A tryptophan on a loop was the most distinctive residue of this site on the target, a MaoC domain protein dehydratase. Its broad indole ring lay beside a largely hydrophobic helical surface. The binder was an 89-residue minibinder. Every structure and binding outcome here came from prediction, and none was measured.

Target sequence: MPSFNIREGGALPRRDFKADTVQLFLYNAAIWNPHRIHYDLSYTQEHEGHPQLLIDGPLQGDWLTQMVEEWLDGEGELTAFRYSNRQAAYIGEVLIAEGRVTSCDGMVAELSLCLTKQDGITTTVAVANVRFT

Starting binder sequence: GEERLQAIIDALEEEHPGMDVGGIPSRDPEAFEPVVELMEEEGELVDINGVELRIAKRPAFDDPNLTVYIALAVDDDIYYLFMFVEESN

Backbone model:
């Protein structure tokens, strides 16, 4: 049994995420993604009509998996993860990661996860499956 | 800092006309450790207008017709990382 109580409806600890220009550039270099909306502000504003550089959809997914891994704290593993981006998220915005257990059965659980801007707009939703050890 | 970053961008764009070069400077060696390792394994050492760089290239993950270049220079404990793209053909 895990060292913490797992129950349907239980909440994961909240986690806040924000990217700066160095972190965003390094992420996109690591995945070989050259899209200028992640590093070229003038292009992003003038040609794409966004107010700031965009945070990658997959980076937002990775942040949600990071929250899950921190919650597991070595007492389980992430066995499946899928996400969907809803709204653009921009550099410098604080994205609030939240999650809850939607079902659990013995040593497995399913989680519903999201990232939300401070104004309440959801940028990303995800579902994760975990197995406790 | 910023002046050195822009000087290197200008040199890269002169050597690679038509490519828009993005770049960032940083003094964070731990954050840059993976890219340093990549450059040691795959990077070609080049001199562009007196600037020593390591440059690696791969196809873009979602478009095989684009070649992504990543270049690294280190000067005065500042890491300068650049990215630019070329259409294949």

The tryptophan was target Trp32, followed in its loop by Asn33 and Pro34. Mutations below always belong to the binder, and the residues they touched belong to the target. Each variant was built on and compared with the reference, the best design up to that point.

The first variant combined Ser26Trp, Ala31Val, Ala56Leu and Leu81Tyr. Binder Leu81 had packed on target Phe25, while the other three had grazed Val22, Leu26 and Trp32, respectively. The set was predicted to weaken binding greatly, and no reliable pose emerged. Every replacement was larger, so crowding was a plausible cause.

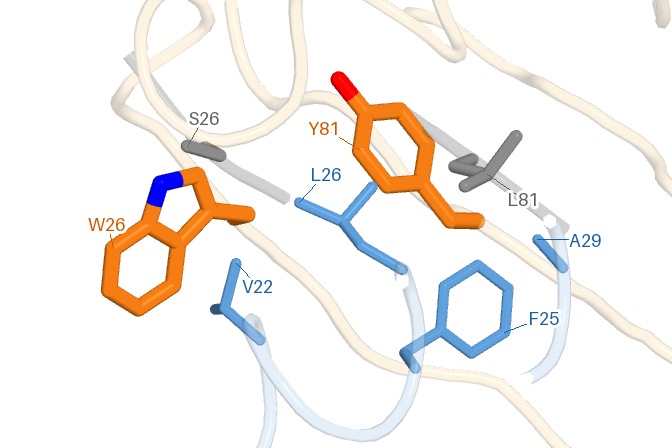
Leu81Tyr and Ser26Trp near target Val22, Phe25, Leu26 and Ala29, with old side chains gray, new ones orange and target residues blue. Here and below, any dashes link polar atoms that lie close in one sampled model; some don't hold up in repeat predictions, and the text doesn't count them.

Val85Ile lengthened a strand residue that rested on target Pro34. The predicted effect was neutral. Isoleucine kept the contact, suggesting that either branched side chain could cover the proline ring.

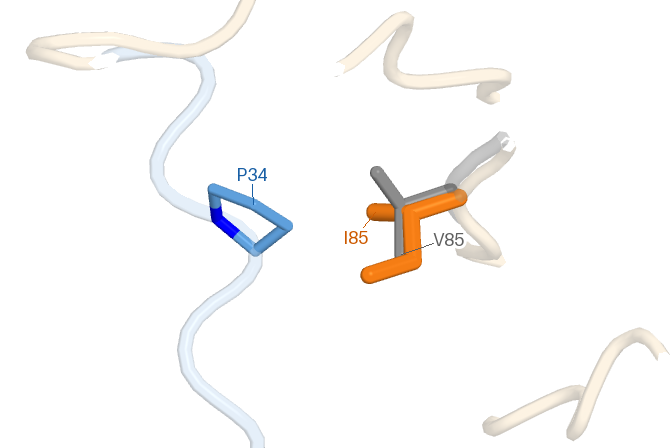
Val85Ile beside target Pro34.

Asp20Glu, Arg58Ser, Leu81Met and Met83Trp came together. Binder Asp20 had formed a salt bridge with target Arg36, Arg58 had lain against Trp32, Leu81 against Phe25, and Met83 against Phe25, Asn28, Pro34 and Tyr39. This was a far poorer predicted binder, with no dependable placement. Uncovering Trp32 or forcing a rigid ring into the methionine's space could each have contributed.

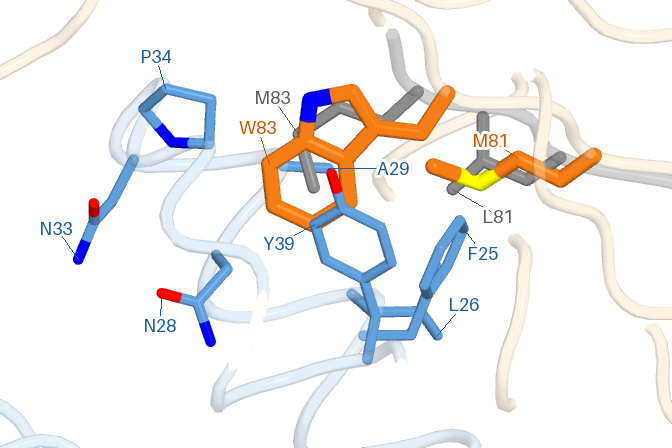
Met83Trp and Leu81Met among target Phe25, Leu26, Asn28, Ala29, Asn33, Pro34 and Tyr39.

Arg58Gly alone removed a strand side chain that packed on target Trp32. It was computed to be strongly unfavorable. Glycine hardly reached the indole, and new packing by binder Phe32 on target Val22 and binder Val35 on Leu26 did not compensate. Arginine's long stem and flat, charged tip probably suited the aromatic ring, and glycine may also have loosened the strand.

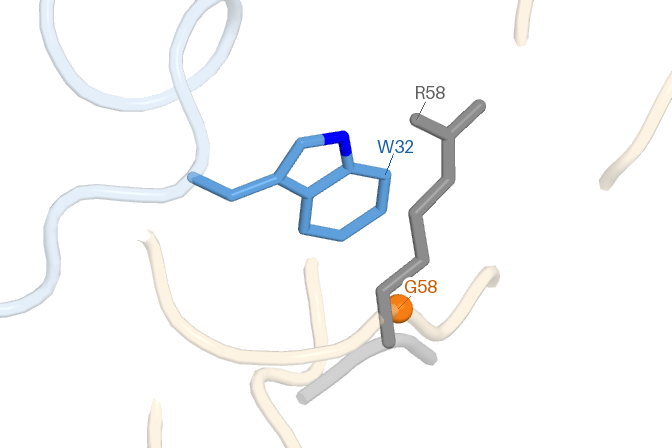
Arg58Gly beside target Trp32.

Gly22Tyr added a ring on the binder's first strand, where glycine had only brushed target Phe25 and Tyr39. The mutation was predicted to strengthen binding, and this variant became the reference. Tyrosine packed on Phe25, Tyr39 and Asp40, and binder Val35 gained contact with Leu26. Filling the space beside two aromatic residues apparently outweighed the loss of binder Asp20's salt bridge to target Arg36.

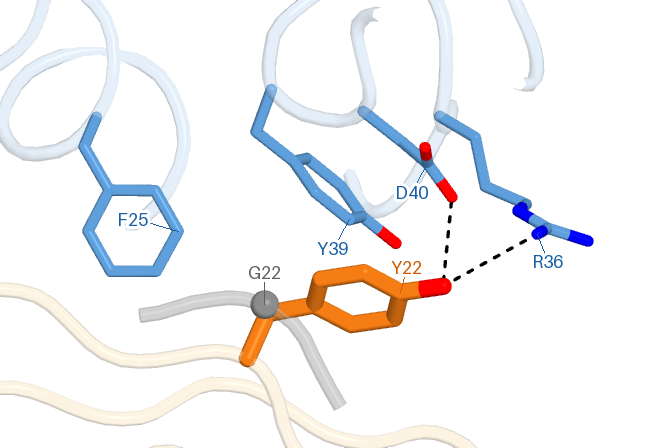
Gly22Tyr with target Phe25, Arg36, Tyr39 and Asp40.

Ile70Val shortened a strand residue lying against target Ala29 and Trp32. Predicted binding stayed about the same, and the reference was retained. Valine reached both partners, so the extra carbon seemed dispensable.

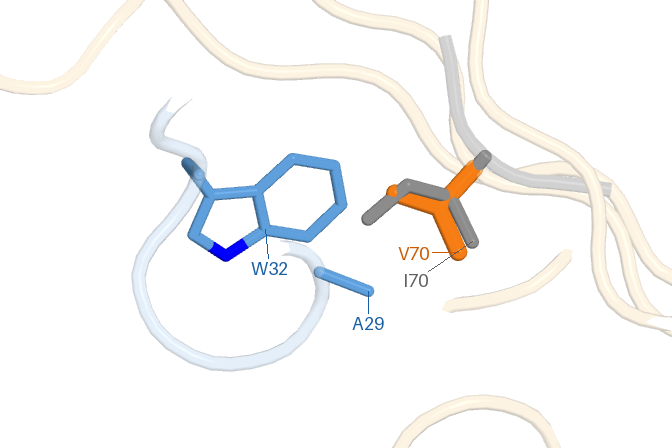
Ile70Val beside target Ala29 and Trp32.

Another variant carried Ile24Lys, Arg58Lys, Pro59Gln and Phe82Lys. Binder Ile24 had packed on target Val22 and Phe25, and Arg58 on Trp32, while Pro59 had skimmed Trp32 and Phe82 had skimmed Phe25. The predicted effect was sharply negative, and the binder could not be placed with confidence. A charge against the hydrophobic helix at position 24 was one likely cost, though the mutations were not separated.

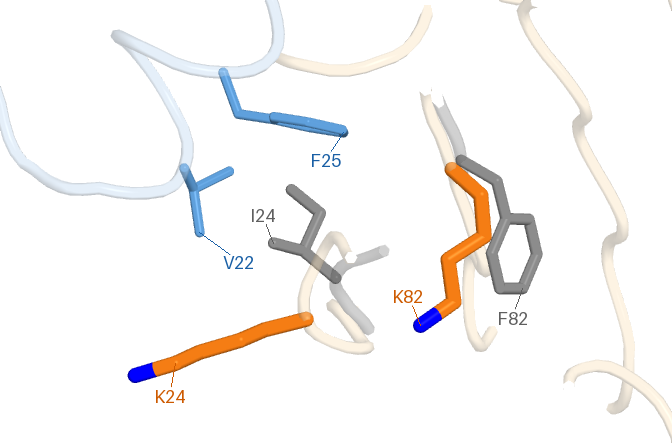
Ile24Lys and Phe82Lys near target Val22 and Phe25.

Phe32Ile replaced a ring on the binder's second helix that rested on target Leu26. The result was a much poorer predicted binder. Isoleucine still met Leu26 and binder Leu38 gained packing on target Trp32, but binder Val35 lost its packing on Leu26 and Met83 on Asn28. These shifts did not fully explain so large a drop. The ring may have helped seat the helix, which a beta-branched residue would also tend to destabilize.

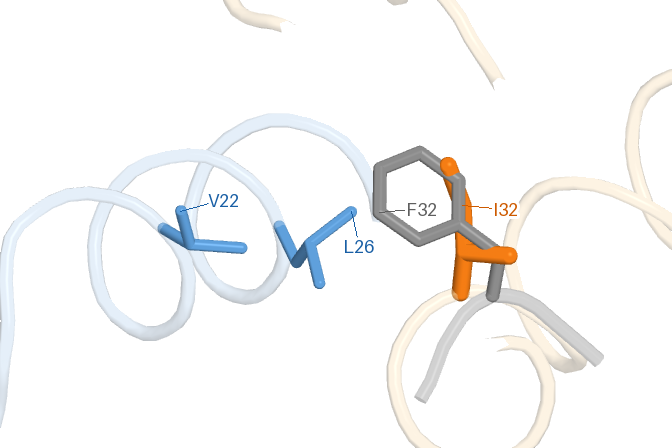
Phe32Ile near target Val22 and Leu26.

Ile24Val, Phe61Ile, Ile70Val and Leu81Ala all reduced side-chain size. Binder Ile24 had touched target Val22 and Phe25, Ile70 had touched Ala29 and Trp32, and Leu81 had touched Phe25. Phe61, in a loop, had packed on Asn33 and made a backbone-to-backbone hydrogen bond with Trp32. The combination was computed to be favorable, and all four mutations passed into the new reference.

Binder Val24 now also reached target Leu26, Ile61 kept the hydrogen bond and added packing on Trp32, and Val70 held its contacts, while Ala81 only grazed the helix. Binder Leu38 and Ala56 settled against Trp32, and Met83 exchanged Asn28 and Ala29 for Tyr39. Smaller side chains may have allowed a closer fit around the indole, but no single mutation could take the credit.

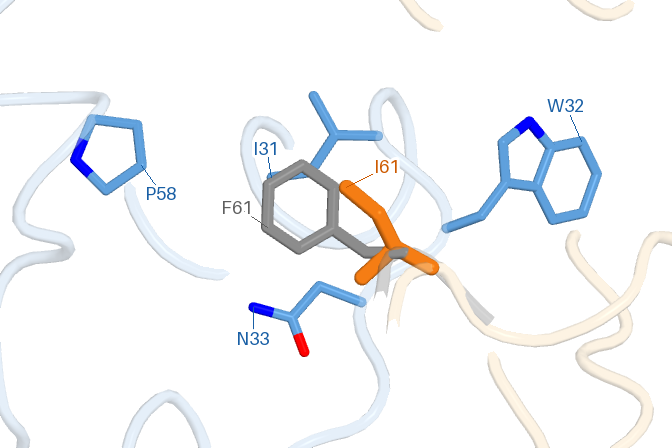
Phe61Ile with target Ile31, Trp32, Asn33 and Pro58.

Ile61Val trimmed the loop residue that contacted target Trp32 and Asn33. It was computed to be neither favorable nor unfavorable, and isoleucine stayed. Valine preserved the packing and the backbone hydrogen bond, which probably mattered more than side-chain length.

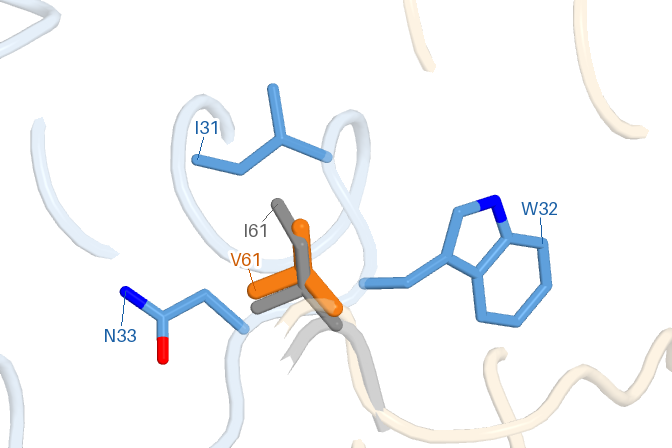
Ile61Val beside target Ile31, Trp32 and Asn33.

Gly23Asp, Glu42Val, Leu66Phe and Val70Ile were tried together. The first three binder positions had lightly touched target Phe25, Trp32 and Pro34, respectively, and Val70 had packed on Ala29 and Trp32. They were predicted to weaken binding severely, leaving no trustworthy pose. Isoleucine had been tolerated at position 70 earlier, so suspicion fell more on the others, such as the new charge near Phe25.

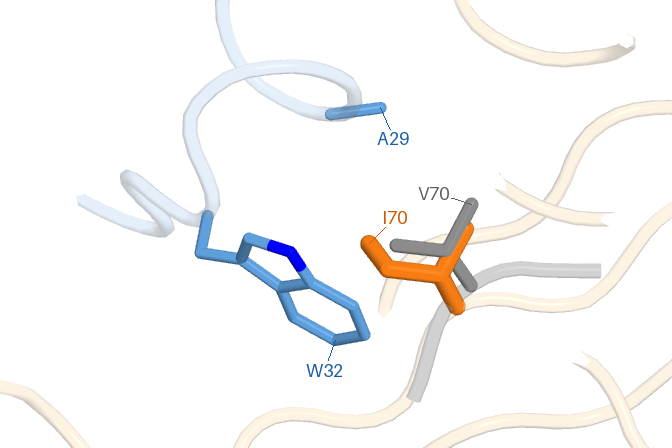
Val70Ile beside target Ala29 and Trp32.

Glu33Ala altered a helix residue with no lasting target contact. Predicted binding was essentially unchanged. Alanine made no steady contact either, as expected for a position outside the interface.

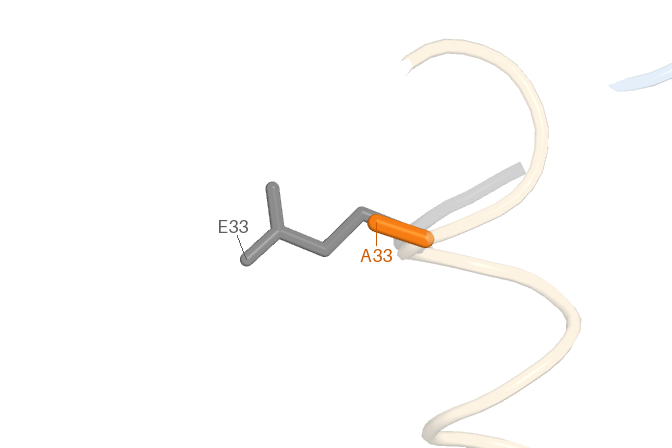
Glu33Ala, with no target residue close enough to be drawn.

Tyr22Trp, Ala31Leu, Ala56Arg and Val68Phe each added bulk. Binder Tyr22 had packed on target Phe25, Tyr39 and Asp40, also hydrogen bonding to Asp40. Ala31 had grazed Leu26, Ala56 had packed on Trp32, and Val68 on Trp32 and Pro34. The variant was computed to be highly unfavorable. The new side chains kept their partners, but the hydrogen bond to Asp40 vanished and binder Asp20 came near that like charge. Binder Ile61 lost its backbone bond and packing with Trp32, and Ala60 left Pro34, suggesting that the bulk had displaced the binder's loop.

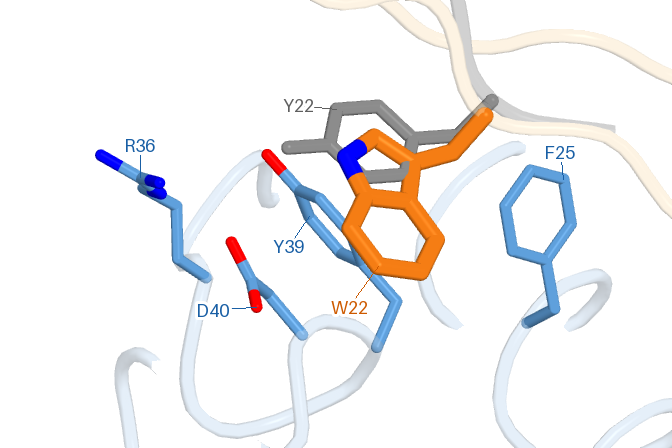
Tyr22Trp with target Phe25, Arg36, Tyr39 and Asp40.

Tyr22Ile was joined by Val35Pro, Leu66Tyr and Val70Leu. Binder Tyr22 had spanned target Phe25, Tyr39 and Asp40, and Val70 had met Ala29 and Trp32. Val35 had brushed Leu26 and Ala29, and Leu66 had brushed Pro34. The predicted effect was strongly negative, with no credible docked arrangement. Losing the tyrosine and putting proline inside a helix were both plausible causes.

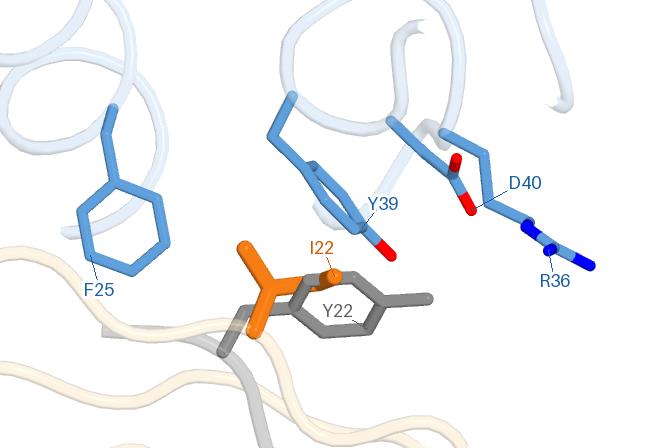
Tyr22Ile with target Phe25, Arg36, Tyr39 and Asp40.

Tyr22Arg, Gly23Phe, Val24Met and Ile61Pro changed the first strand and the loop. Binder Tyr22 had hydrogen bonded to target Asp40, Gly23 had skimmed Phe25, Val24 had covered Val22, Phe25 and Leu26, and Ile61 had engaged Trp32 and Asn33. This was a poorer predicted binder. Binder Arg22 formed a salt bridge with Asp40 but approached the positive Arg36, and Met24 traded Leu26 for Thr21. Pro61, lacking an amide hydrogen, lost the backbone bond to Trp32 along with the Asn33 contact. These costs presumably exceeded the value of the salt bridge.

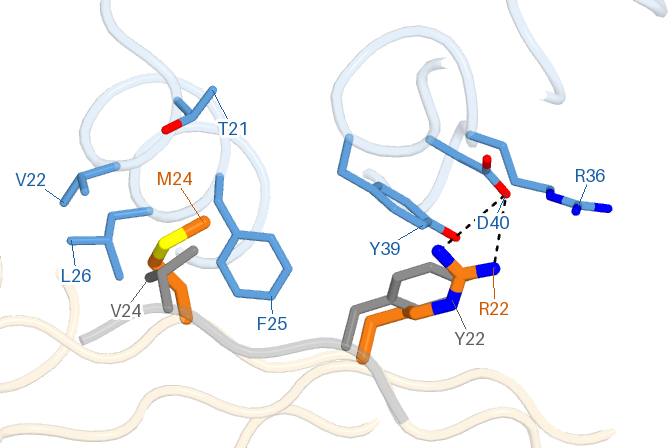
Tyr22Arg and Val24Met with target Thr21, Val22, Phe25, Leu26, Arg36, Tyr39 and Asp40.

Asn49Asp put a charge on a binder loop that made no steady contact with the target. The predicted effect was negligible. Aspartate likewise found no partner.

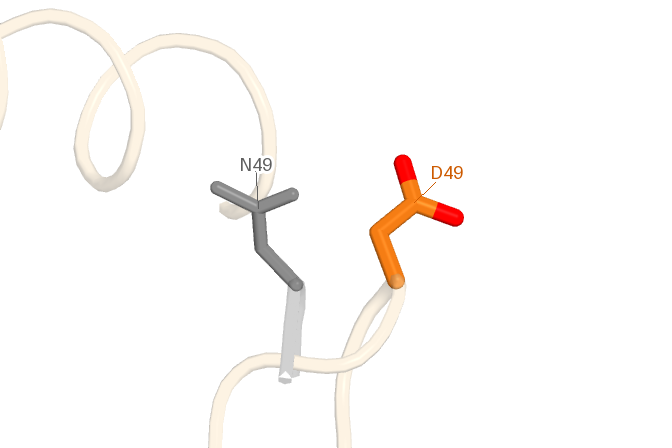
Asn49Asp, with no target residue near enough to be shown.

Val24Thr came with Val35Ile, Glu42Gln and Ala56Lys. Binder Val24 had packed on target Val22, Phe25 and Leu26, and Ala56 on Trp32, while Val35 had lightly touched Leu26 and Ala29, and Glu42 had grazed Trp32. Together they were predicted to weaken binding. Binder Ile35 packed on Leu26, Ala29 and Ala30, Lys56 stayed on Trp32 and Gln42 lost contact, while Thr24 kept only Phe25. Threonine resembles valine in shape, so its hydroxyl may have suited this nonpolar patch poorly.

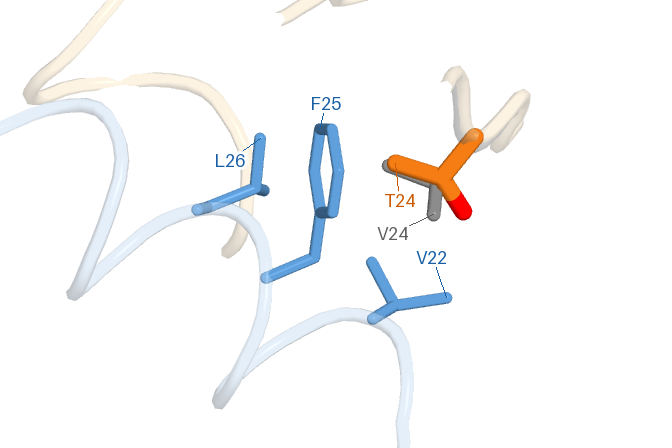
Val24Thr beside target Val22, Phe25 and Leu26.

Val24Ser, Arg58Val, Val68Tyr and Val70Ile formed another variant. Binder Val24 had rested on the target's helix and the other three on Trp32, with Val68 also meeting Pro34 and Val70 meeting Ala29. The set was computed to be very unfavorable and gave no convincing pose. It echoed earlier suspected liabilities: polarity at position 24, loss of the arginine and a ring at position 68.

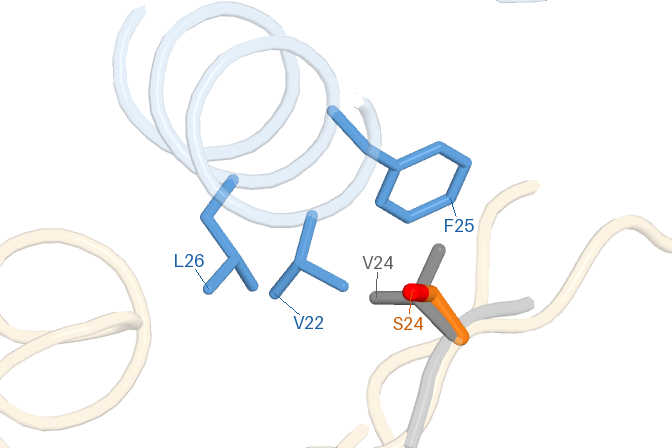
Val24Ser, laid onto the reference pose, with target Val22, Phe25 and Leu26.

The best design overall carried Gly22Tyr, Ile24Val, Phe61Ile, Ile70Val and Leu81Ala. It was a far better predicted binder than the start, and its interface was modelled with confidence.

Final binder sequence: GEERLQAIIDALEEEHPGMDVYGVPSRDPEAFEPVVELMEEEGELVDINGVELRIAKRPAIDDPNLTVYVALAVDDDIYYAFMFVEESN

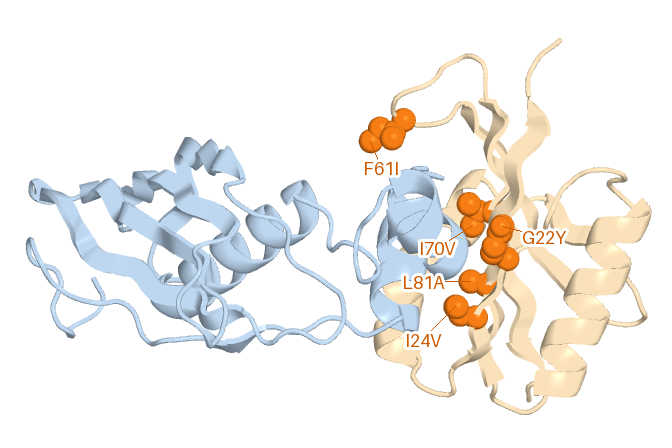
The final complex, with the target pale blue, the binder pale orange and side chains that differ from the start as orange spheres.

The predictions favored enclosing target Trp32 with binder Arg58 and modest hydrophobic side chains: Leu38, Ala56, Val68, and valine or isoleucine at 61 and 70, with the backbone at 61 free to hydrogen bond. Binder Ala60, Val68, Met83 and valine or isoleucine at 85 covered target Pro34. Toward the target's helix, they favored binder Phe32 on Leu26, a compact nonpolar residue at 24, and Tyr22 lying against Phe25 and Tyr39 with a hydrogen bond to Asp40.

The clearest things to avoid were stripping binder Arg58 to glycine and replacing binder Phe32 with isoleucine, since each alone was predicted to weaken binding greatly. On the less certain evidence of combined mutations, the predictions also disfavored polar residues at 24, replacements for Tyr22, proline at 35 or 61, and extra bulk around target Trp32 and Pro34.